The target was the damage-inducible protein DinB from Planctomycetota, or possibly a single domain of it.

Target sequence: MKKELVEAWRTNNKINLMLIDTITDEGMNATLSKRGGRGVAGEFAHMHNVRRMHIENRAKEHLEGLVKFATGEVPSKAQLKKALKASGKAVEALLVGALEGKPKHRGFKKGIFTTLAYFVSHEAHHRGRILLTLKVSGNTLDKNMQMAIWGWDQI

The site was a histidine-rich helical surface bordered by loops bearing arginines and lysines, and the starting design was a 91-residue minibinder.

Starting sequence: GLDELERKFEAYVAELQPTKDEMDEETIVQIVMDWVRKNVPNKEVAEGVAARVQKESPEIADLFLNDPPELVFKVMNLVEAGGEEVRKANQ

All structures and outcomes here were computed rather than measured, and may not reflect real binding. Each variant was made from, and compared with, the best design up to that point, called the working design.

The first edit was Asn66→Gly, in the binder's third helix, where the asparagine only grazed target Gly37, Arg38 and Arg129. The variant was predicted to bind far less strongly. It could not be placed reliably on the target. Such light contacts hardly explained the loss, though glycine may have loosened the end of the helix.

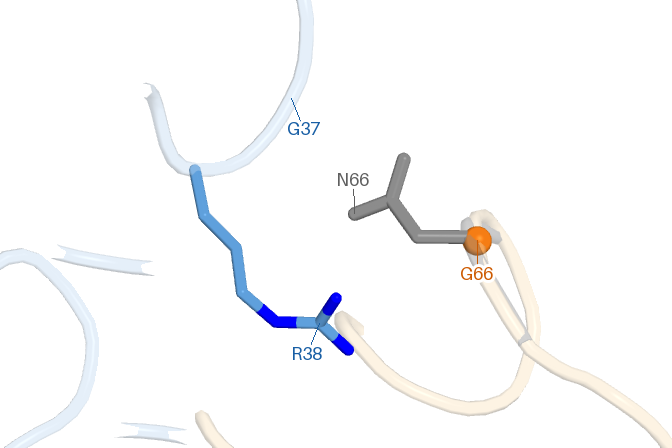
Asn66→Gly laid onto the earlier design's pose near target Gly37 and Arg38, with the old side chain gray, the new residue orange and target residues blue. These views use one predicted model apiece and draw its polar contacts as dashes; the description keeps to bonds found in a majority of the models.

Asn66→Ser put a small polar side chain at the same lightly engaged position. With serine, the modelled binder held the target far less firmly. Again no dependable pose emerged, suggesting that polarity alone could not replace the reach or shape of the amide.

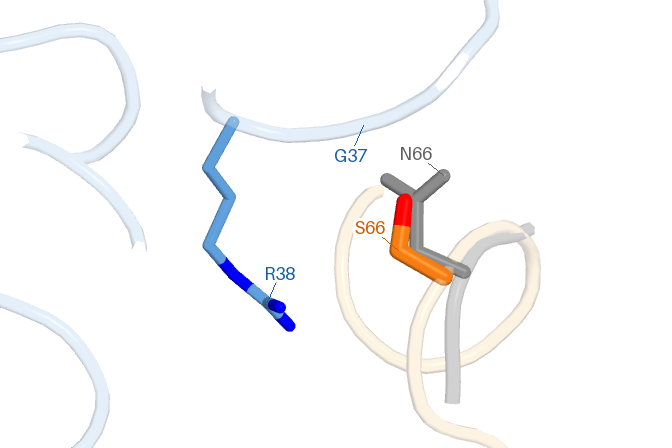
Asn66→Ser beside target Gly37 and Arg38.

Glu59→Asp shortened a third-helix residue that formed a salt bridge with target Lys68 and a backbone hydrogen bond with target Thr71. When this edit was applied, predicted binding went down. Aspartate kept the bridge and still hydrogen-bonded to Thr71, so the cost may have lain in making those contacts with a shorter arm.

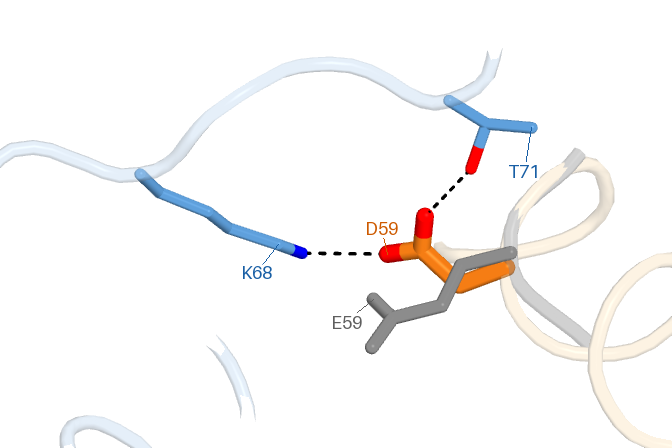
Glu59→Asp with target Lys68 and Thr71.

Next door, Pro58→Ala replaced a proline resting against target Thr71. This variant was expected to bind more strongly and became the working design. Alanine lay against the same threonine, so the contacts did not explain the gain; perhaps it suited the helix better in this background.

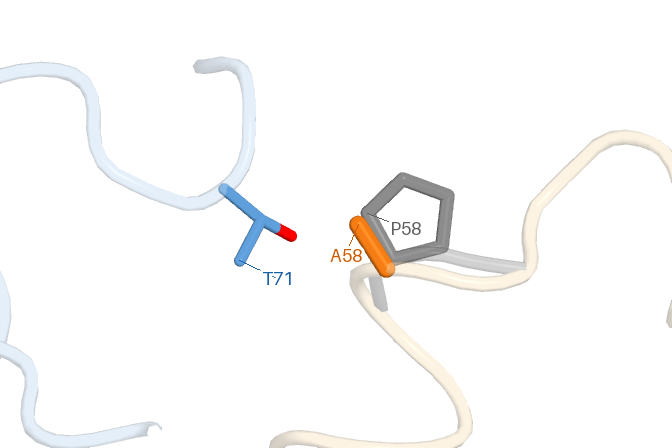
Pro58→Ala against target Thr71.

Asn66→Gly was then tried on the new working design, in which the asparagine hydrogen-bonded to the backbone of target Gly36 and shared a backbone hydrogen bond with target Arg129. With glycine, the binder's computed hold was again far weaker. No trustworthy pose remained, consistent with the asparagine helping to seat the binder against the target loop.

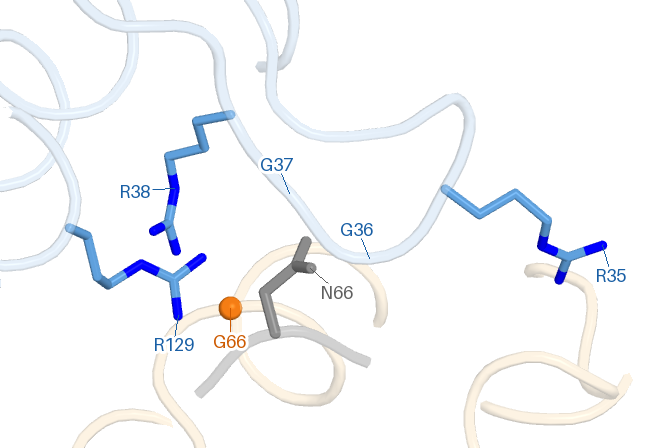
Asn66→Gly among target Arg35, Gly36, Gly37, Arg38 and Arg129.

Asp62→Ile changed a third-helix residue that lay against target Arg38 and Thr71 and paired with the arginine's charge. Once it was applied, predicted binding fell steeply, and the binder's placement became uncertain. Isoleucine cannot form a salt bridge, and its branched hydrocarbon probably fitted this polar spot poorly.

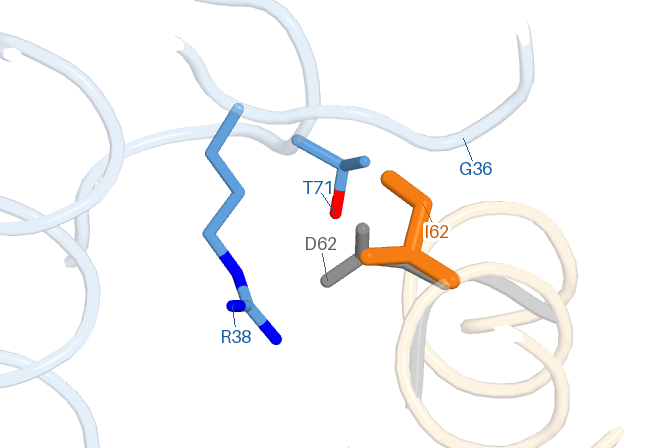
Asp62→Ile laid onto the earlier design's pose, with target Gly36, Arg38 and Thr71.

Asp67→His altered the loop between the binder's third and fourth helices, where the aspartate formed salt bridges with target Arg38 and Arg129. The variant was predicted to bind much less strongly and had no reliable pose. A bulkier, mostly neutral ring was presumably a poor partner for the arginines.

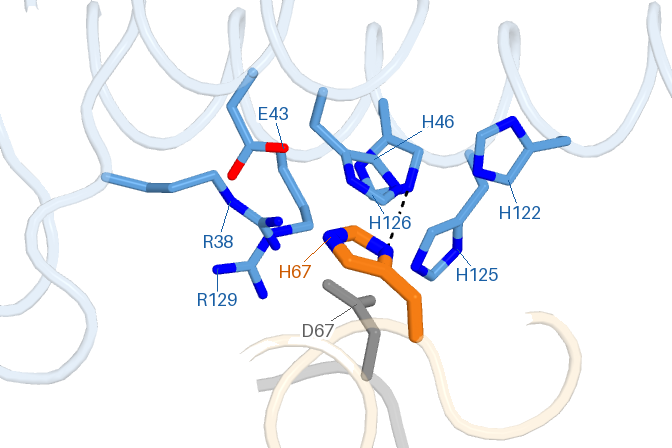
Asp67→His with target Arg38, Glu43, His46, His122, His125, His126 and Arg129.

In the fourth helix, Glu70→Thr replaced a glutamate hydrogen-bonded to target His46, His122 and His126. With threonine, the modelled binder held the target less firmly. The new residue touched target Met53 instead, and binder Asp67 took up bonds to His46 and His122, while binder Asn66 lost its hydrogen bonds and binder Glu56 its bridge to target Lys68. The histidines seemed to favor a carboxylate, even at the expense of contacts elsewhere.

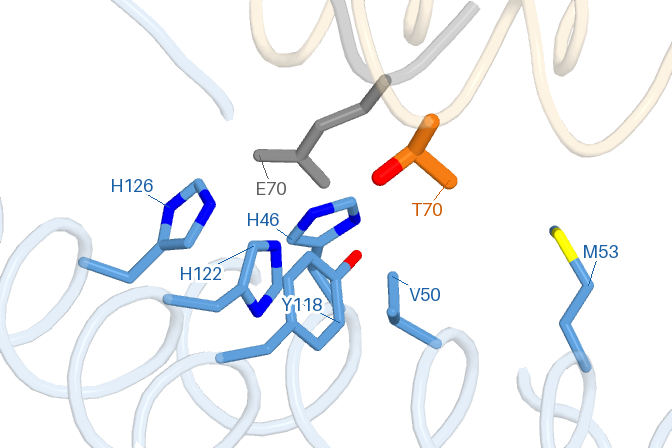
Glu70→Thr with target His46, Val50, Met53, Tyr118, His122 and His126.

Asn66→Asp put an acid in place of the asparagine bonded to target Gly36 and Arg129. On this change, predicted binding dropped sharply, leaving no convincing pose. Aspartate has nearly the same shape but lacks the amide's hydrogen-bond donor. Together with glycine and serine, it suggested that the target backbone needed a donor at just this reach.

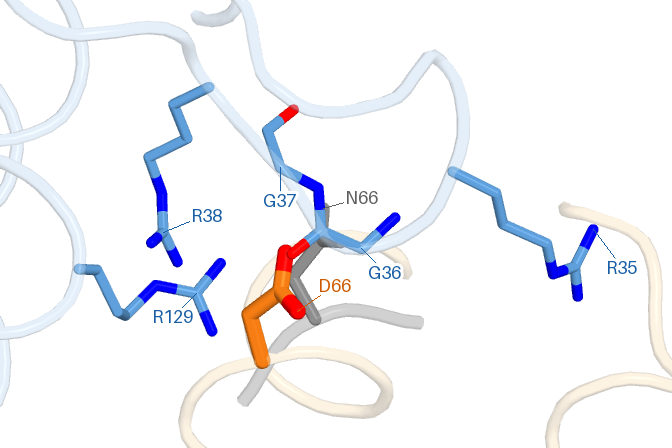
Asn66→Asp among target Arg35, Gly36, Gly37, Arg38 and Arg129.

Glu59→Ile exchanged the glutamate that engaged target Lys68 and Thr71 for a hydrophobic residue. The variant was expected to bind far less strongly, and its position on the target was unresolved. Since aspartate had cost less, charge probably mattered more here than length.

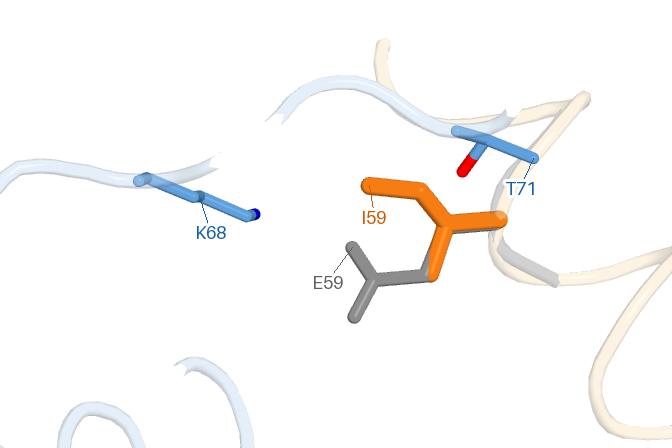
Glu59→Ile laid onto the earlier design's pose, with target Lys68 and Thr71.

Asn77→Phe replaced a fourth-helix residue that touched and hydrogen-bonded to target Asn57. With phenylalanine, the binder was predicted to hold the target far more firmly, and the edit joined Ala58 in the working design. The ring spread across target Met53, His54 and Asn57, probably burying enough surface to outweigh the lost hydrogen bond. Other contacts shifted too: binder Asp67 gained target His46 and His126, binder Glu70 gave up those histidines and met target Val50, and binder Asp62 lost its close packing with target Arg38.

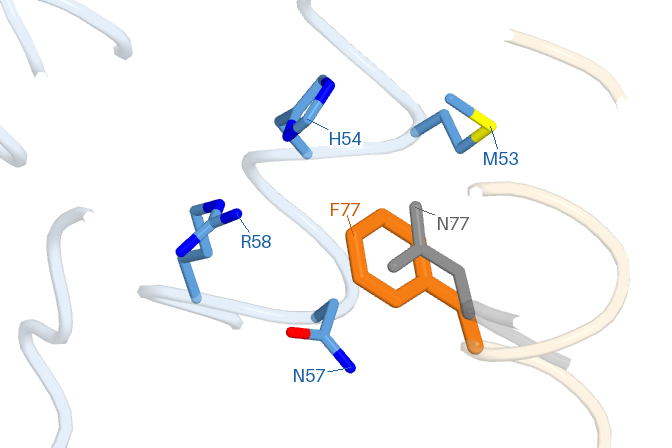
Asn77→Phe with target Met53, His54, Asn57 and Arg58.

Met23→Phe changed a binder loop residue that shared a backbone hydrogen bond with target Arg35. When it was applied, computed binding went down. Phenylalanine found no lasting contact, and binder Leu65 came away from Arg35, although binder Asp21 gained a salt bridge to it. The ring may have disturbed the loop without finding a surface to cover.

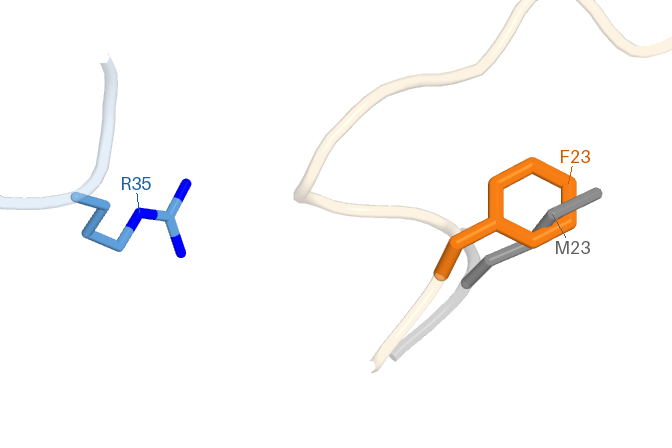
Met23→Phe near target Arg35.

Phe77→Met swapped the ring lying over target Met53, His54 and Asn57 for a flexible chain. This variant was predicted to bind less strongly. Methionine reached Met53 and Asn57 but missed His54, and several shifts that had accompanied phenylalanine reversed. A broad aromatic face apparently suited this patch better than either methionine or asparagine.

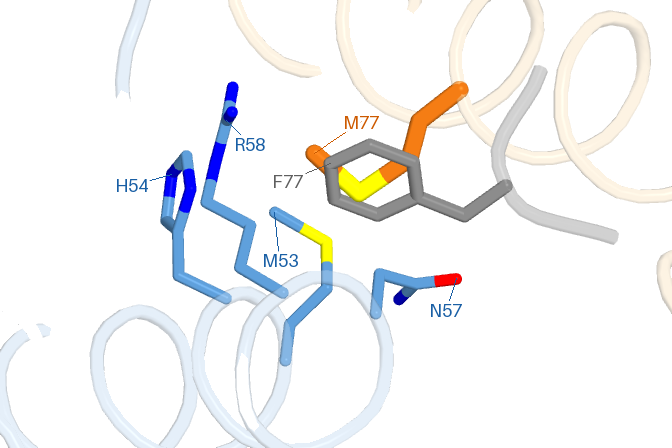
Phe77→Met with target Met53, His54, Asn57 and Arg58.

Glu70→Asp shortened the glutamate, which by then touched target Val50 and hydrogen-bonded to target Tyr118. With aspartate, the modelled binder held the target more firmly, and this became the working design. Asp70 hydrogen-bonded to target His46 and His122 while nestling against His46 and Val50. Unlike threonine it kept the carboxylate, and with Phe77 in place the shorter arm seemed to present it better to the histidines.

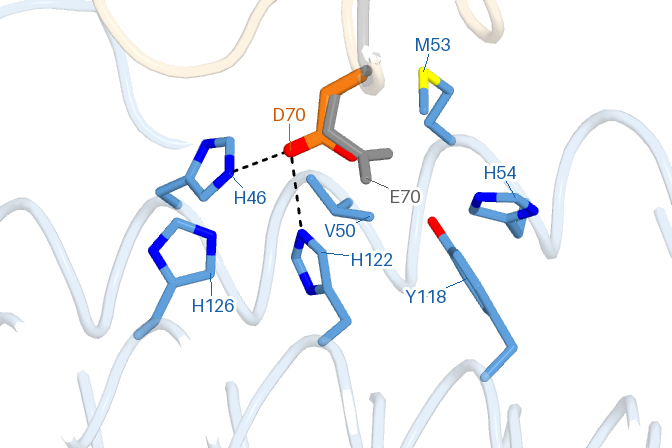
Glu70→Asp with target His46, Val50, Tyr118, His122 and His126.

Glu59→Arg reversed the charge of the residue paired with target Lys68 and bonded to target Thr71. After this edit, predicted binding fell a long way, and no reliable pose was found. Repulsion from the lysine was a likely cause, in keeping with the preference for an acid here.

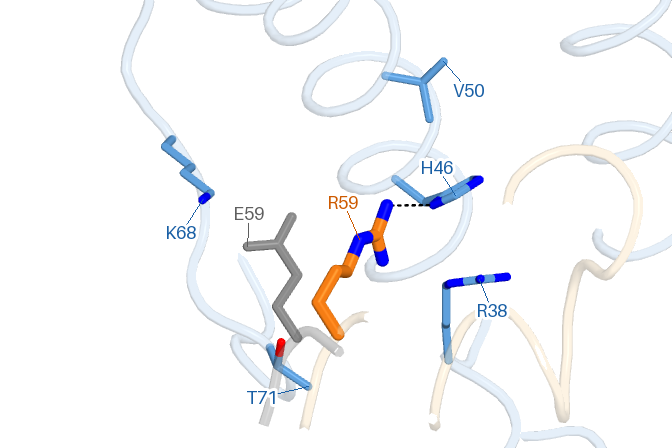
Glu59→Arg with target Arg38, His46, Val50, Lys68 and Thr71.

Asp67→Asn neutralized the loop residue that bridged target Arg38 and Arg129 and now leaned on target His46. The variant was expected to bind less strongly. Asparagine stayed against His46 and hydrogen-bonded to target Arg38, His126 and Arg129. Its similar shape probably preserved a fit that histidine had not, but neutral hydrogen bonds seemed worth less than salt bridges.

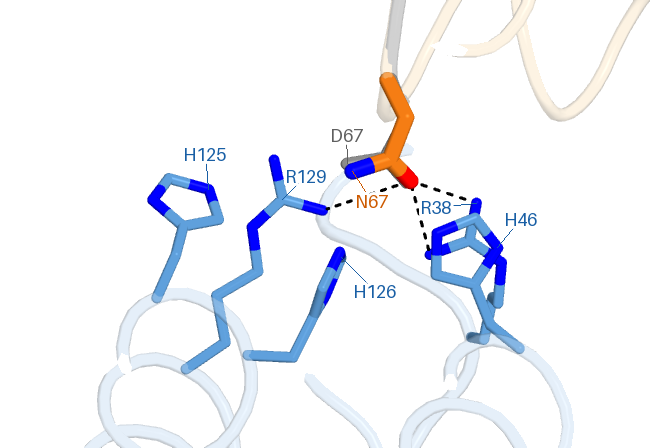
Asp67→Asn with target Arg38, His46, His125, His126 and Arg129.

Ala58→Pro restored the original residue where alanine touched target Thr71. With proline, the binder was predicted to hold the target about as firmly, and the working design kept alanine. Proline made the same contact, so alanine's earlier advantage appeared to depend on the rest of the interface.

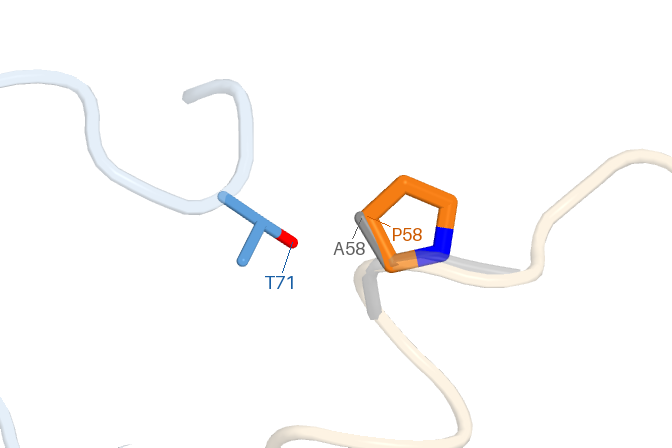
Ala58→Pro against target Thr71.

The best design overall was Pro58→Ala/Glu70→Asp/Asn77→Phe, which had a confidently modelled interface and was predicted to bind far more strongly than the start.

Final sequence: GLDELERKFEAYVAELQPTKDEMDEETIVQIVMDWVRKNVPNKEVAEGVAARVQKESAEIADLFLNDPPDLVFKVMFLVEAGGEEVRKANQ

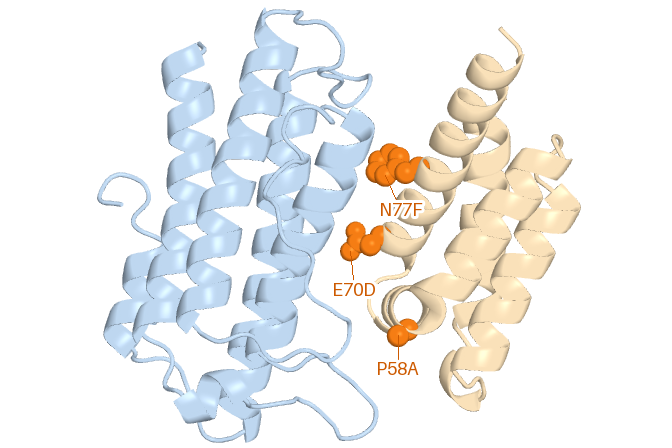
The final complex, with the target pale blue, the binder pale orange and the side chains that differ from the start as orange spheres.

The predictions favored a binder that met this target's basic residues with acids: glutamate at 59 for target Lys68, aspartate at 62 for Arg38, and aspartate at 67 for Arg38 and Arg129. They also favored asparagine at 66 against the target's Gly36 backbone, an aromatic ring at 77 over target Met53, His54 and Asn57, and, alongside that ring, a short acid at 70 facing target His46 and His122. Position 58 ultimately accepted alanine or proline. Binder Phe73 and Lys74 added packing around target Met53, and binder Asp3, Asp21 and Glu80 paired with target Lys109, Arg35 and Arg106 respectively, though no edit tested them. The changes to avoid, by these predictions, were removing or reversing the central negative charges, shortening Glu59, replacing Asn66, trading Phe77 for a flexible chain, and putting phenylalanine at 23.